A tryptophan on a strand of a bacterial acetyl-CoA carboxylase lay at the centre of the site, in a surface rich in acidic side chains. The binder was an antibody Fv. All structures and binding effects described here were computed, and only experiment could confirm them.

Target sequence: MATVKASMAGTVWKIVVAEGEQVTAGQDVAILESMKMEIPIAAEEDGVVTKIIANEGDFINVDDDILEIE

Starting Fv: VH: QVQLVESGGGLIQPGGSLRLSCAVSGFTFSDYYMTWVRQAPGKGLEWVSVISIGGSAFYADSVVGRFTISRDNSKNTLYLQMNSLRAEDTAVYYCASERPKKPGGEYKNYWGQGTLVTVSS VL: DIQMTQSPSTLSASVGDRVTITCRASQSVYNLLAWYQQKPGKAPKLLIYDASKLQSGVPSRFSGSGSGTEFTLTISSLQPDDFATYYCQQYYSPSSLTFGQGTKVDIK

The two are predicted to dock like this:
């Protein structure tokens, strides 16, 4: 099990994947917006999304959990 | 019932300034991303600007440095300050809203009816 | 900037025809693409979001497909009410919420 975390504080612009979806390493799974920048968040490992933790429109802090992959 | 009502359009000379407003009712304004989209006469839709729930703003290259989007959540109003207007800014300007998607939630997208800005000598 | 290219620019079709409109993105936008319908003098109306999800209240003859860089809007059996211009829009990038150039559908 791996947890994808925010690399910066920001607002969740979009969650690109759904629970149950297969993802590959390097694939974007979320996009944050912060300080007038867009920040893609990628999966670091292959796996299946098991839980989406952060919701679109949420403000999140550095290292907050976004989603889980198995 | 949702309403988005644009105002502030009109005829202005090149180099002039206008401020557009979009009055919003029928939903919790602070929960929505807000956008401006314009359409020149006889042409397609062109995205102009978006302002996030947290107040971050993004602009199309054609307007960056000249236009400023802002929102006042206490007044349920979206604004577009347009400076250094050019003939190519002539268009109907729409405000639009969408709620951030949440699990199990319906995607909501609302548009106003537009306000005409004409930039001409 | 992410450029969105629609084809065809215009088409004519008869009531009952299957109509297909395509939209190509200059880079992957994953499934973050919407389709809008616009009639003269009116604001655009959302038909499809997230590439394939039908907006509430939109007739089921409308459908969307595709992901990444290539997307399709299909009208399975064209009706008189479908005379309009159709636009795709990507929303992968908050700094570039670009529309395609539009496709005008005329009914013969």

Numbering runs sequentially along each chain; binder residues are marked heavy or light, and unmarked residues belong to the target. Initially, heavy Tyr33, light Pro94 and light Leu97 surrounded the central Trp13, while binder serines hydrogen-bonded to Glu33 and Glu38.

For the light p.Asn31Arg + light p.Tyr91Gln mutant, predicted affinity improved over the start. Light Asn31 had only grazed Val16; the longer, positive arginine hydrogen-bonded to its backbone and formed a salt bridge with Glu21. Light Gln91 gave up the tyrosine's contact with Lys14 but kept the backbone hydrogen bond to Trp13. Elsewhere, heavy Lys101 gained a salt bridge with Glu56, and light Ser95 a backbone hydrogen bond to Glu38. Both replacements were carried forward.

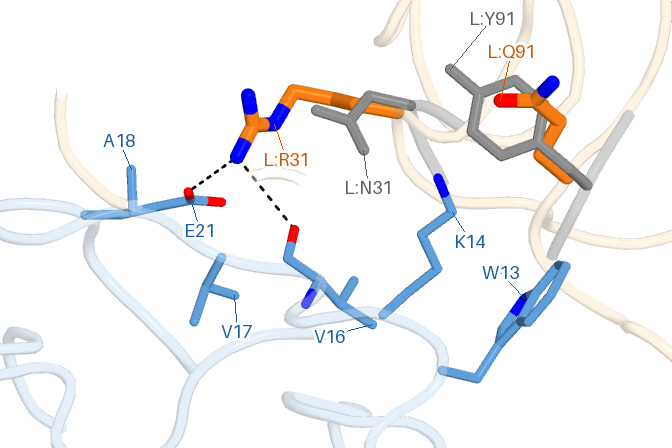
Light p.Asn31Arg + light p.Tyr91Gln, with old side chains gray, new ones orange, and target residues including Trp13, Lys14, Val16 and Glu21 blue. Throughout, dashed lines are the polar contacts of just the one model drawn; the description keeps to bonds found in a majority of the models.

The heavy p.Ser52His + light p.Leu97Met mutant was predicted to bind less avidly than the best design so far. Histidine rested against Trp13 and Glu33 without the serine's hydrogen bond to Glu33, while methionine, like leucine, met Trp13. Light Ser95 also lost its backbone bond to Glu38, so the added packing may not have repaid the polar losses.

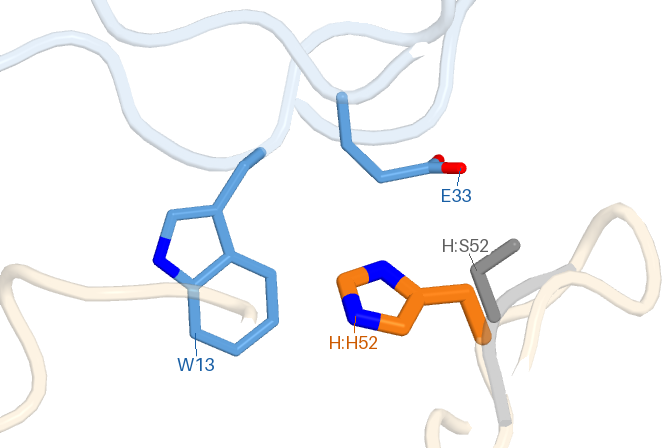
Heavy p.Ser52His beside target Trp13 and Glu33.

Heavy p.Phe58Trp + light p.Pro94Lys was predicted to reduce affinity sharply. Heavy Phe58 had lain against Glu33, Lys36 and Met37, and light Pro94 against Trp13 and Glu38. The mutant could not be placed reliably, leaving its contacts unknown; a charged side chain may have been poorly accommodated beside Trp13.

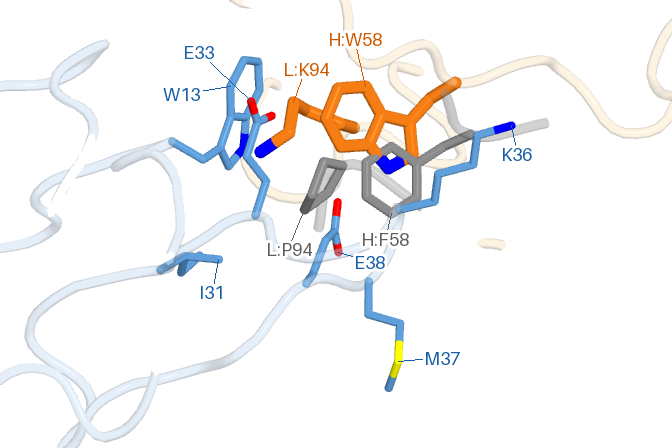
Heavy p.Phe58Trp + light p.Pro94Lys with target Trp13, Glu33, Lys36 and Glu38.

Light p.Tyr30Ile + light p.Pro94Asp brought a large predicted impairment. Light Tyr30 had covered Val16, Gln27 and Asp28 and hydrogen-bonded to the Asp28 backbone. No dependable complex emerged, but losing that ring and introducing a carboxylate near Glu38 were both plausible liabilities.

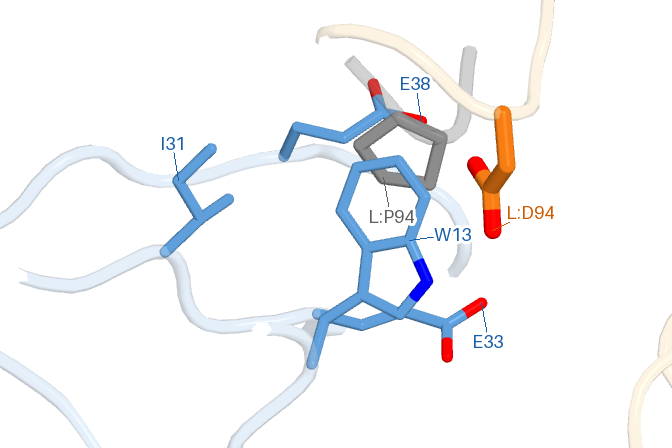
Light p.Pro94Asp with target Trp13, Ile31, Glu33 and Glu38.

For heavy p.Ser56Trp + heavy p.Lys101Arg, the computed verdict was unfavorable. Tryptophan exchanged the serine's hydrogen bond to Glu33 for contact with Met35 and Lys36. Heavy Lys101 had held Glu56 through packing, a salt bridge and a backbone hydrogen bond, whereas arginine, despite its equal charge, scarcely reached it.

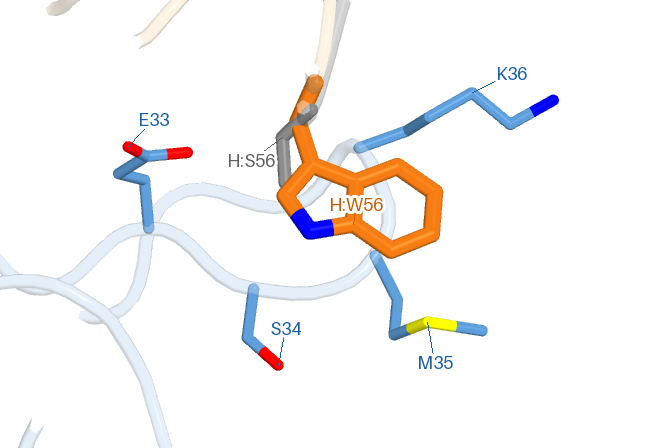
Heavy p.Ser56Trp with target Glu33, Ser34, Met35 and Lys36.

The binder with heavy p.Lys101Arg + light p.Leu97Asp was predicted to fall far short of the best design so far. Its position on the target was uncertain. Besides altering the partner of Glu56, it put a charge where leucine had met Trp13, and burying a carboxylate is generally costly.

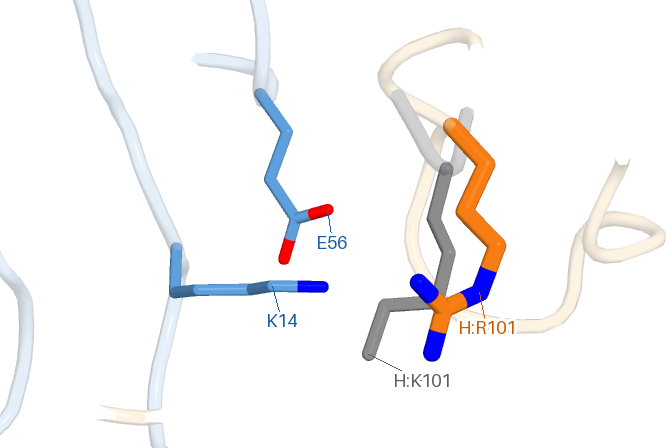
Heavy p.Lys101Arg, laid onto the earlier design's pose, with target Lys14 and Glu56.

For heavy p.Lys101Arg + light p.Ser95Gln, modelled affinity declined steeply. Arginine kept only the salt bridge with Glu56 and came close to the likewise positive Lys14. Glutamine lost the serine's side-chain and backbone hydrogen bonds to Glu38. Repulsion and lost bonding may both have contributed.

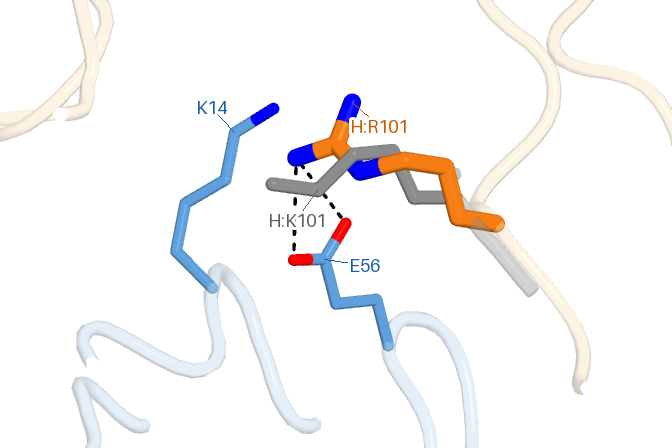
Heavy p.Lys101Arg with target Lys14 and Glu56.

The heavy p.Phe58Trp + light p.Gln91Val mutant was expected to bind less avidly than the best design so far. Tryptophan left Met37 but hydrogen-bonded to the Lys36 backbone; valine kept the backbone bond to Trp13 and added contact with Lys14. These contacts did not readily explain the decline, although light Ser95 lost its backbone bond to Glu38.

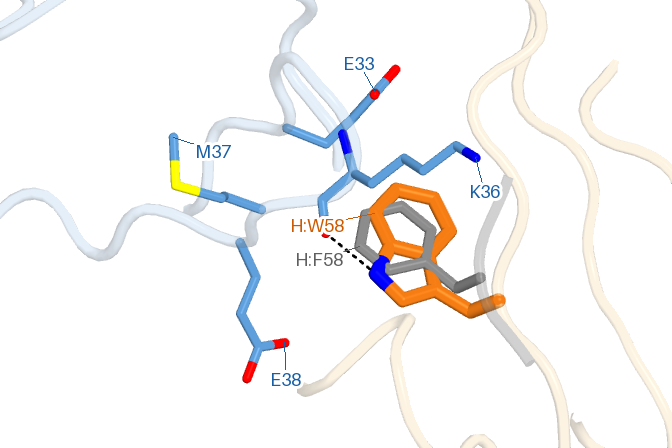
Heavy p.Phe58Trp with target Glu33, Lys36, Met37 and Glu38.

Heavy p.Ile53Tyr + heavy p.Phe58Leu was predicted to reduce affinity. Tyrosine settled against Thr11 and Gly57, where isoleucine had made little contact, but leucine retained only Lys36 among the phenylalanine's partners. Heavy Pro100 also left Gly57, and heavy Lys101 lost its packing and backbone bond with Glu56, suggesting a disturbed heavy CDR3 loop.

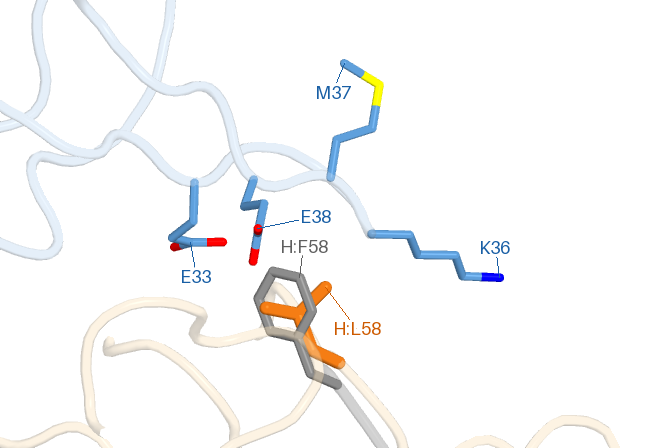
Heavy p.Phe58Leu with target Glu33, Lys36, Met37 and Glu38.

Heavy p.Ser52Gln + heavy p.Phe58Tyr made no appreciable difference to predicted binding. Glutamine lay against Trp13 and Glu33 without the serine's hydrogen bond, while the new tyrosine supplied one to Glu33, perhaps in compensation. Light Pro94 gained contact with Ile31 and Glu33, and light Ser95 lost its backbone bond to Glu38. Neither replacement was kept.

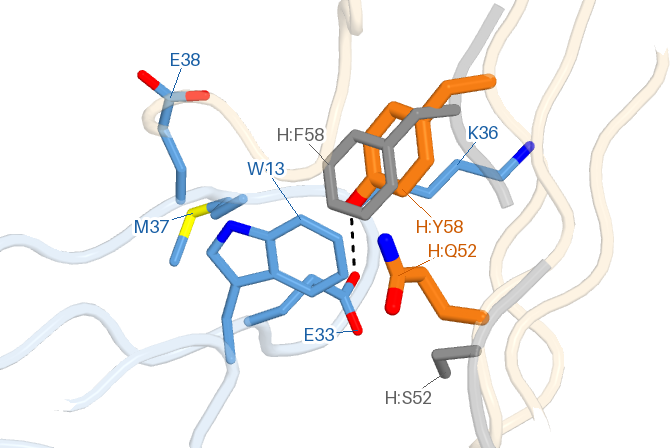
Heavy p.Ser52Gln + heavy p.Phe58Tyr with target Trp13, Glu33 and Lys36.

The binder with heavy p.Phe58Trp + light p.Pro94Ile was predicted to outbind the best design so far. Tryptophan stayed against Glu33 and Lys36 and hydrogen-bonded to the Lys36 backbone. Isoleucine preserved contact with Trp13 and Glu38 and added a backbone hydrogen bond to Glu38, which proline, lacking an amide hydrogen, cannot donate. Heavy Tyr33 took over bonding to Glu33 from heavy Ser52 and heavy Ser56. Both replacements were carried forward, their separate contributions unresolved.

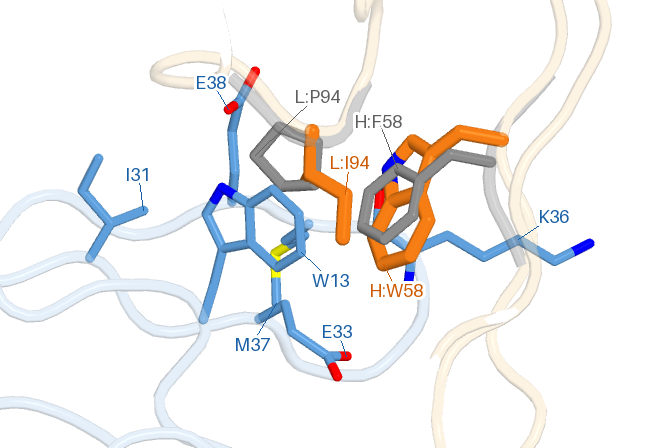
Heavy p.Phe58Trp + light p.Pro94Ile with target Trp13, Glu33, Lys36 and Glu38.

For light p.Arg31Asn + light p.Leu32Phe, the computed verdict was strongly unfavorable. Restoring asparagine removed the Glu21 salt bridge. Phenylalanine met Lys14 and Val16 as leucine had, but neighbouring light Tyr30 lost its hold on Gln27 and Asp28, suggesting that the disturbance spread along the loop.

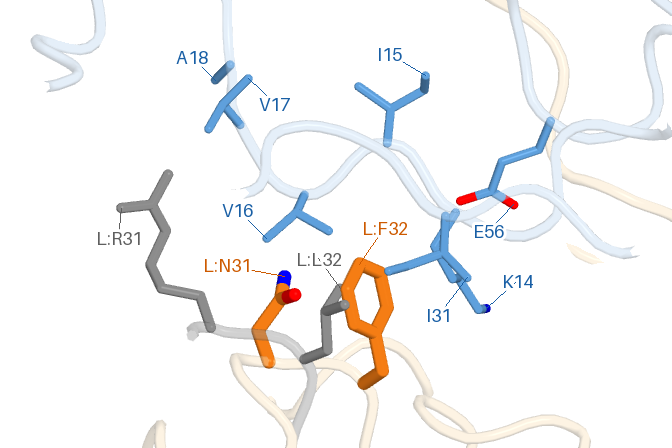
Light p.Arg31Asn + light p.Leu32Phe with target Lys14, Val16, Val17 and Ala18.

For heavy p.Tyr107Glu + light p.Leu32Val, predicted affinity fell sharply. Heavy Tyr107 had only brushed Lys14, and glutamate found no lasting partner; valine still met Lys14 and Val16. The cost may have been indirect: although heavy Ser56 gained contact with Lys36, light Leu97 left Trp13 and light Asp50 approached the similarly negative Glu56.

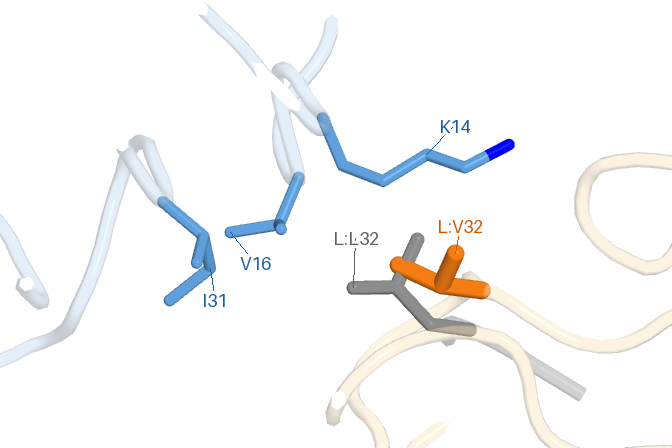
Light p.Leu32Val with target Lys14, Val16 and Ile31.

The heavy p.Ser56Glu + light p.Tyr92Ser mutant was expected to bind far less avidly than the best design so far. Heavy position 56 remained marginal, though now acidic near Glu33. Light Ser92 kept the backbone bond to Trp13 but lost the tyrosine's hydrogen bond to Asp28 and contact with Ile31. Light Tyr30 took up those roles while relinquishing Gln27 and the Asp28 backbone.

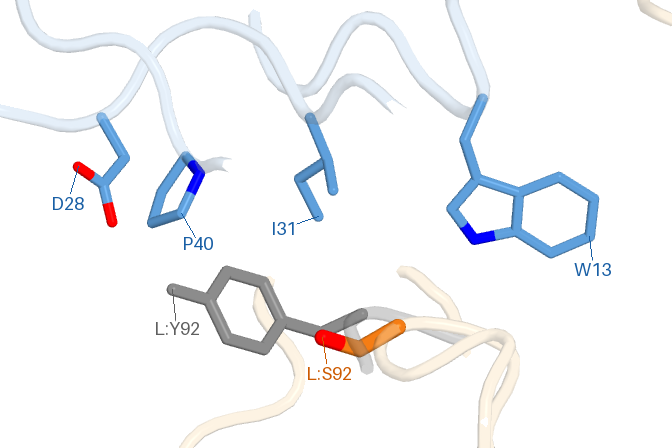
Light p.Tyr92Ser with target Trp13, Asp28, Ile31 and Pro40.

Light p.Tyr30Met + light p.Ser95Asp was predicted to reduce affinity greatly. No trustworthy arrangement of the complex was found. Methionine removed the ring that had spanned Val16, Gln27 and Asp28, while aspartate replaced a hydrogen-bond donor to Glu38 with a charge likely to repel it.

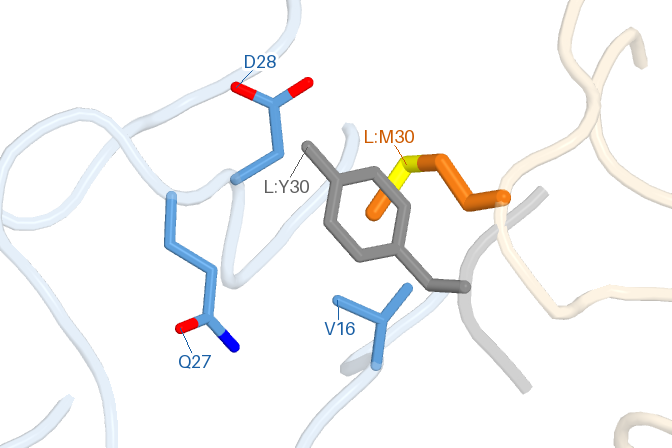
Light p.Tyr30Met with target Val16, Gln27 and Asp28.

Heavy p.Ile53Gln + light p.Ile94Leu brought a severe predicted impairment. Local contacts offered little explanation: glutamine remained peripheral, and leucine kept the isoleucine's interactions while also reaching Glu33. However, light Leu97 left Trp13, and light Tyr30 lost Gln27 and its bond to the Asp28 backbone, possibly reflecting a shifted fit.

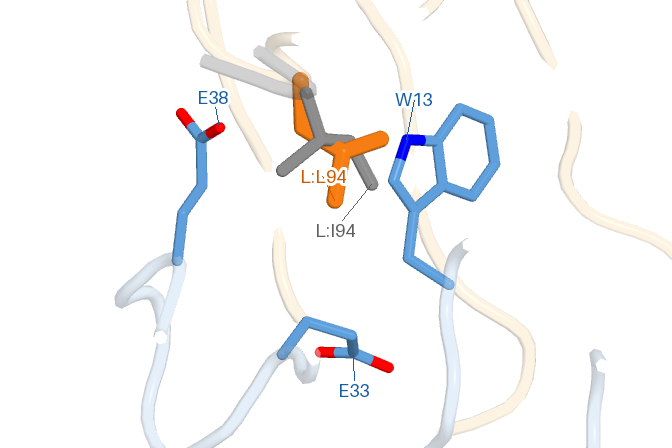
Light p.Ile94Leu with target Trp13, Glu33 and Glu38.

For light p.Tyr30Asp + light p.Tyr92Glu, the modelled verdict was heavily unfavorable. Both tyrosines had hydrogen-bonded to Asp28 and covered nearby nonpolar surface. The mutant had no reliable placement, but carboxylates here would presumably have sacrificed that packing and repelled Asp28.

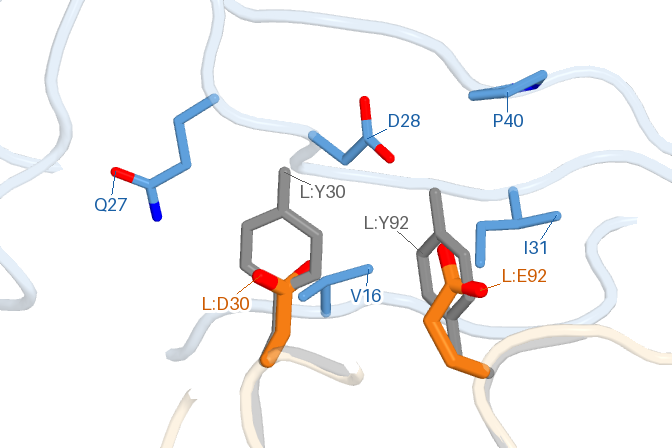
Light p.Tyr30Asp + light p.Tyr92Glu, laid onto the earlier design's pose, with target Val16, Gln27, Asp28 and Ile31.

The binder with light p.Arg31Gly + light p.Tyr92Leu was predicted to underperform the best design so far by a wide margin. Glycine abolished the Glu21 salt bridge. Leucine preserved contact with Ile31 and the backbone bond to Trp13 but had no hydroxyl for Asp28. Light Tyr30 again traded Gln27 and the Asp28 backbone for a bond to the Asp28 side chain.

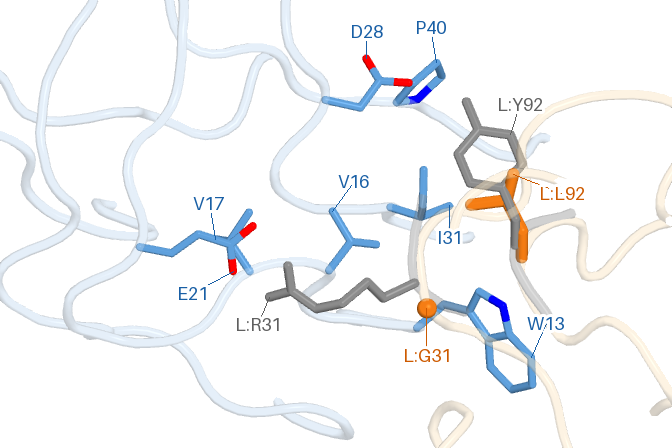
Light p.Arg31Gly + light p.Tyr92Leu with target Trp13, Glu21, Asp28 and Ile31.

The best design overall carried heavy p.Phe58Trp + light p.Asn31Arg + light p.Tyr91Gln + light p.Pro94Ile. It was predicted to bind far better than the start, with a confidently modelled interface.

Final Fv: VH: QVQLVESGGGLIQPGGSLRLSCAVSGFTFSDYYMTWVRQAPGKGLEWVSVISIGGSAWYADSVVGRFTISRDNSKNTLYLQMNSLRAEDTAVYYCASERPKKPGGEYKNYWGQGTLVTVSS VL: DIQMTQSPSTLSASVGDRVTITCRASQSVYRLLAWYQQKPGKAPKLLIYDASKLQSGVPSRFSGSGSGTEFTLTISSLQPDDFATYYCQQQYSISSLTFGQGTKVDIK

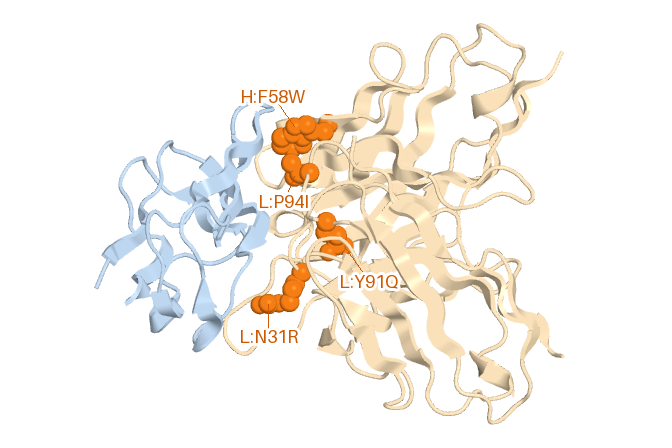
The whole final complex, with the target pale blue, the binder pale orange and side chains differing from the start as orange spheres.

The predictions favored enclosing Trp13 with heavy Tyr33, light Ile94 and light Leu97, supported by backbone hydrogen bonds from light positions 91 and 92. Around this centre, they favored positive partners for the outlying acids (light Arg31 for Glu21, heavy Lys101 for Glu56) and hydroxyl donors for the others (light Tyr92 for Asp28, heavy Tyr33 for Glu33, light Ser93 and light Ser95 for Glu38). Aromatic rings covered the flanks: light Tyr30 over Val16, Gln27 and Asp28, and heavy Trp58, favored only alongside light Ile94, against Glu33 and Lys36.

Because replacements came in pairs, individual blame remained an inference. The predictions nevertheless argued against adding carboxylates opposite this acidic surface, placing charges at light positions 94 or 97, and removing light Tyr30, light Arg31 or light Tyr92. Even conservative exchanges, to arginine at heavy 101 or leucine at light 94, appeared only in mutants predicted to bind less well.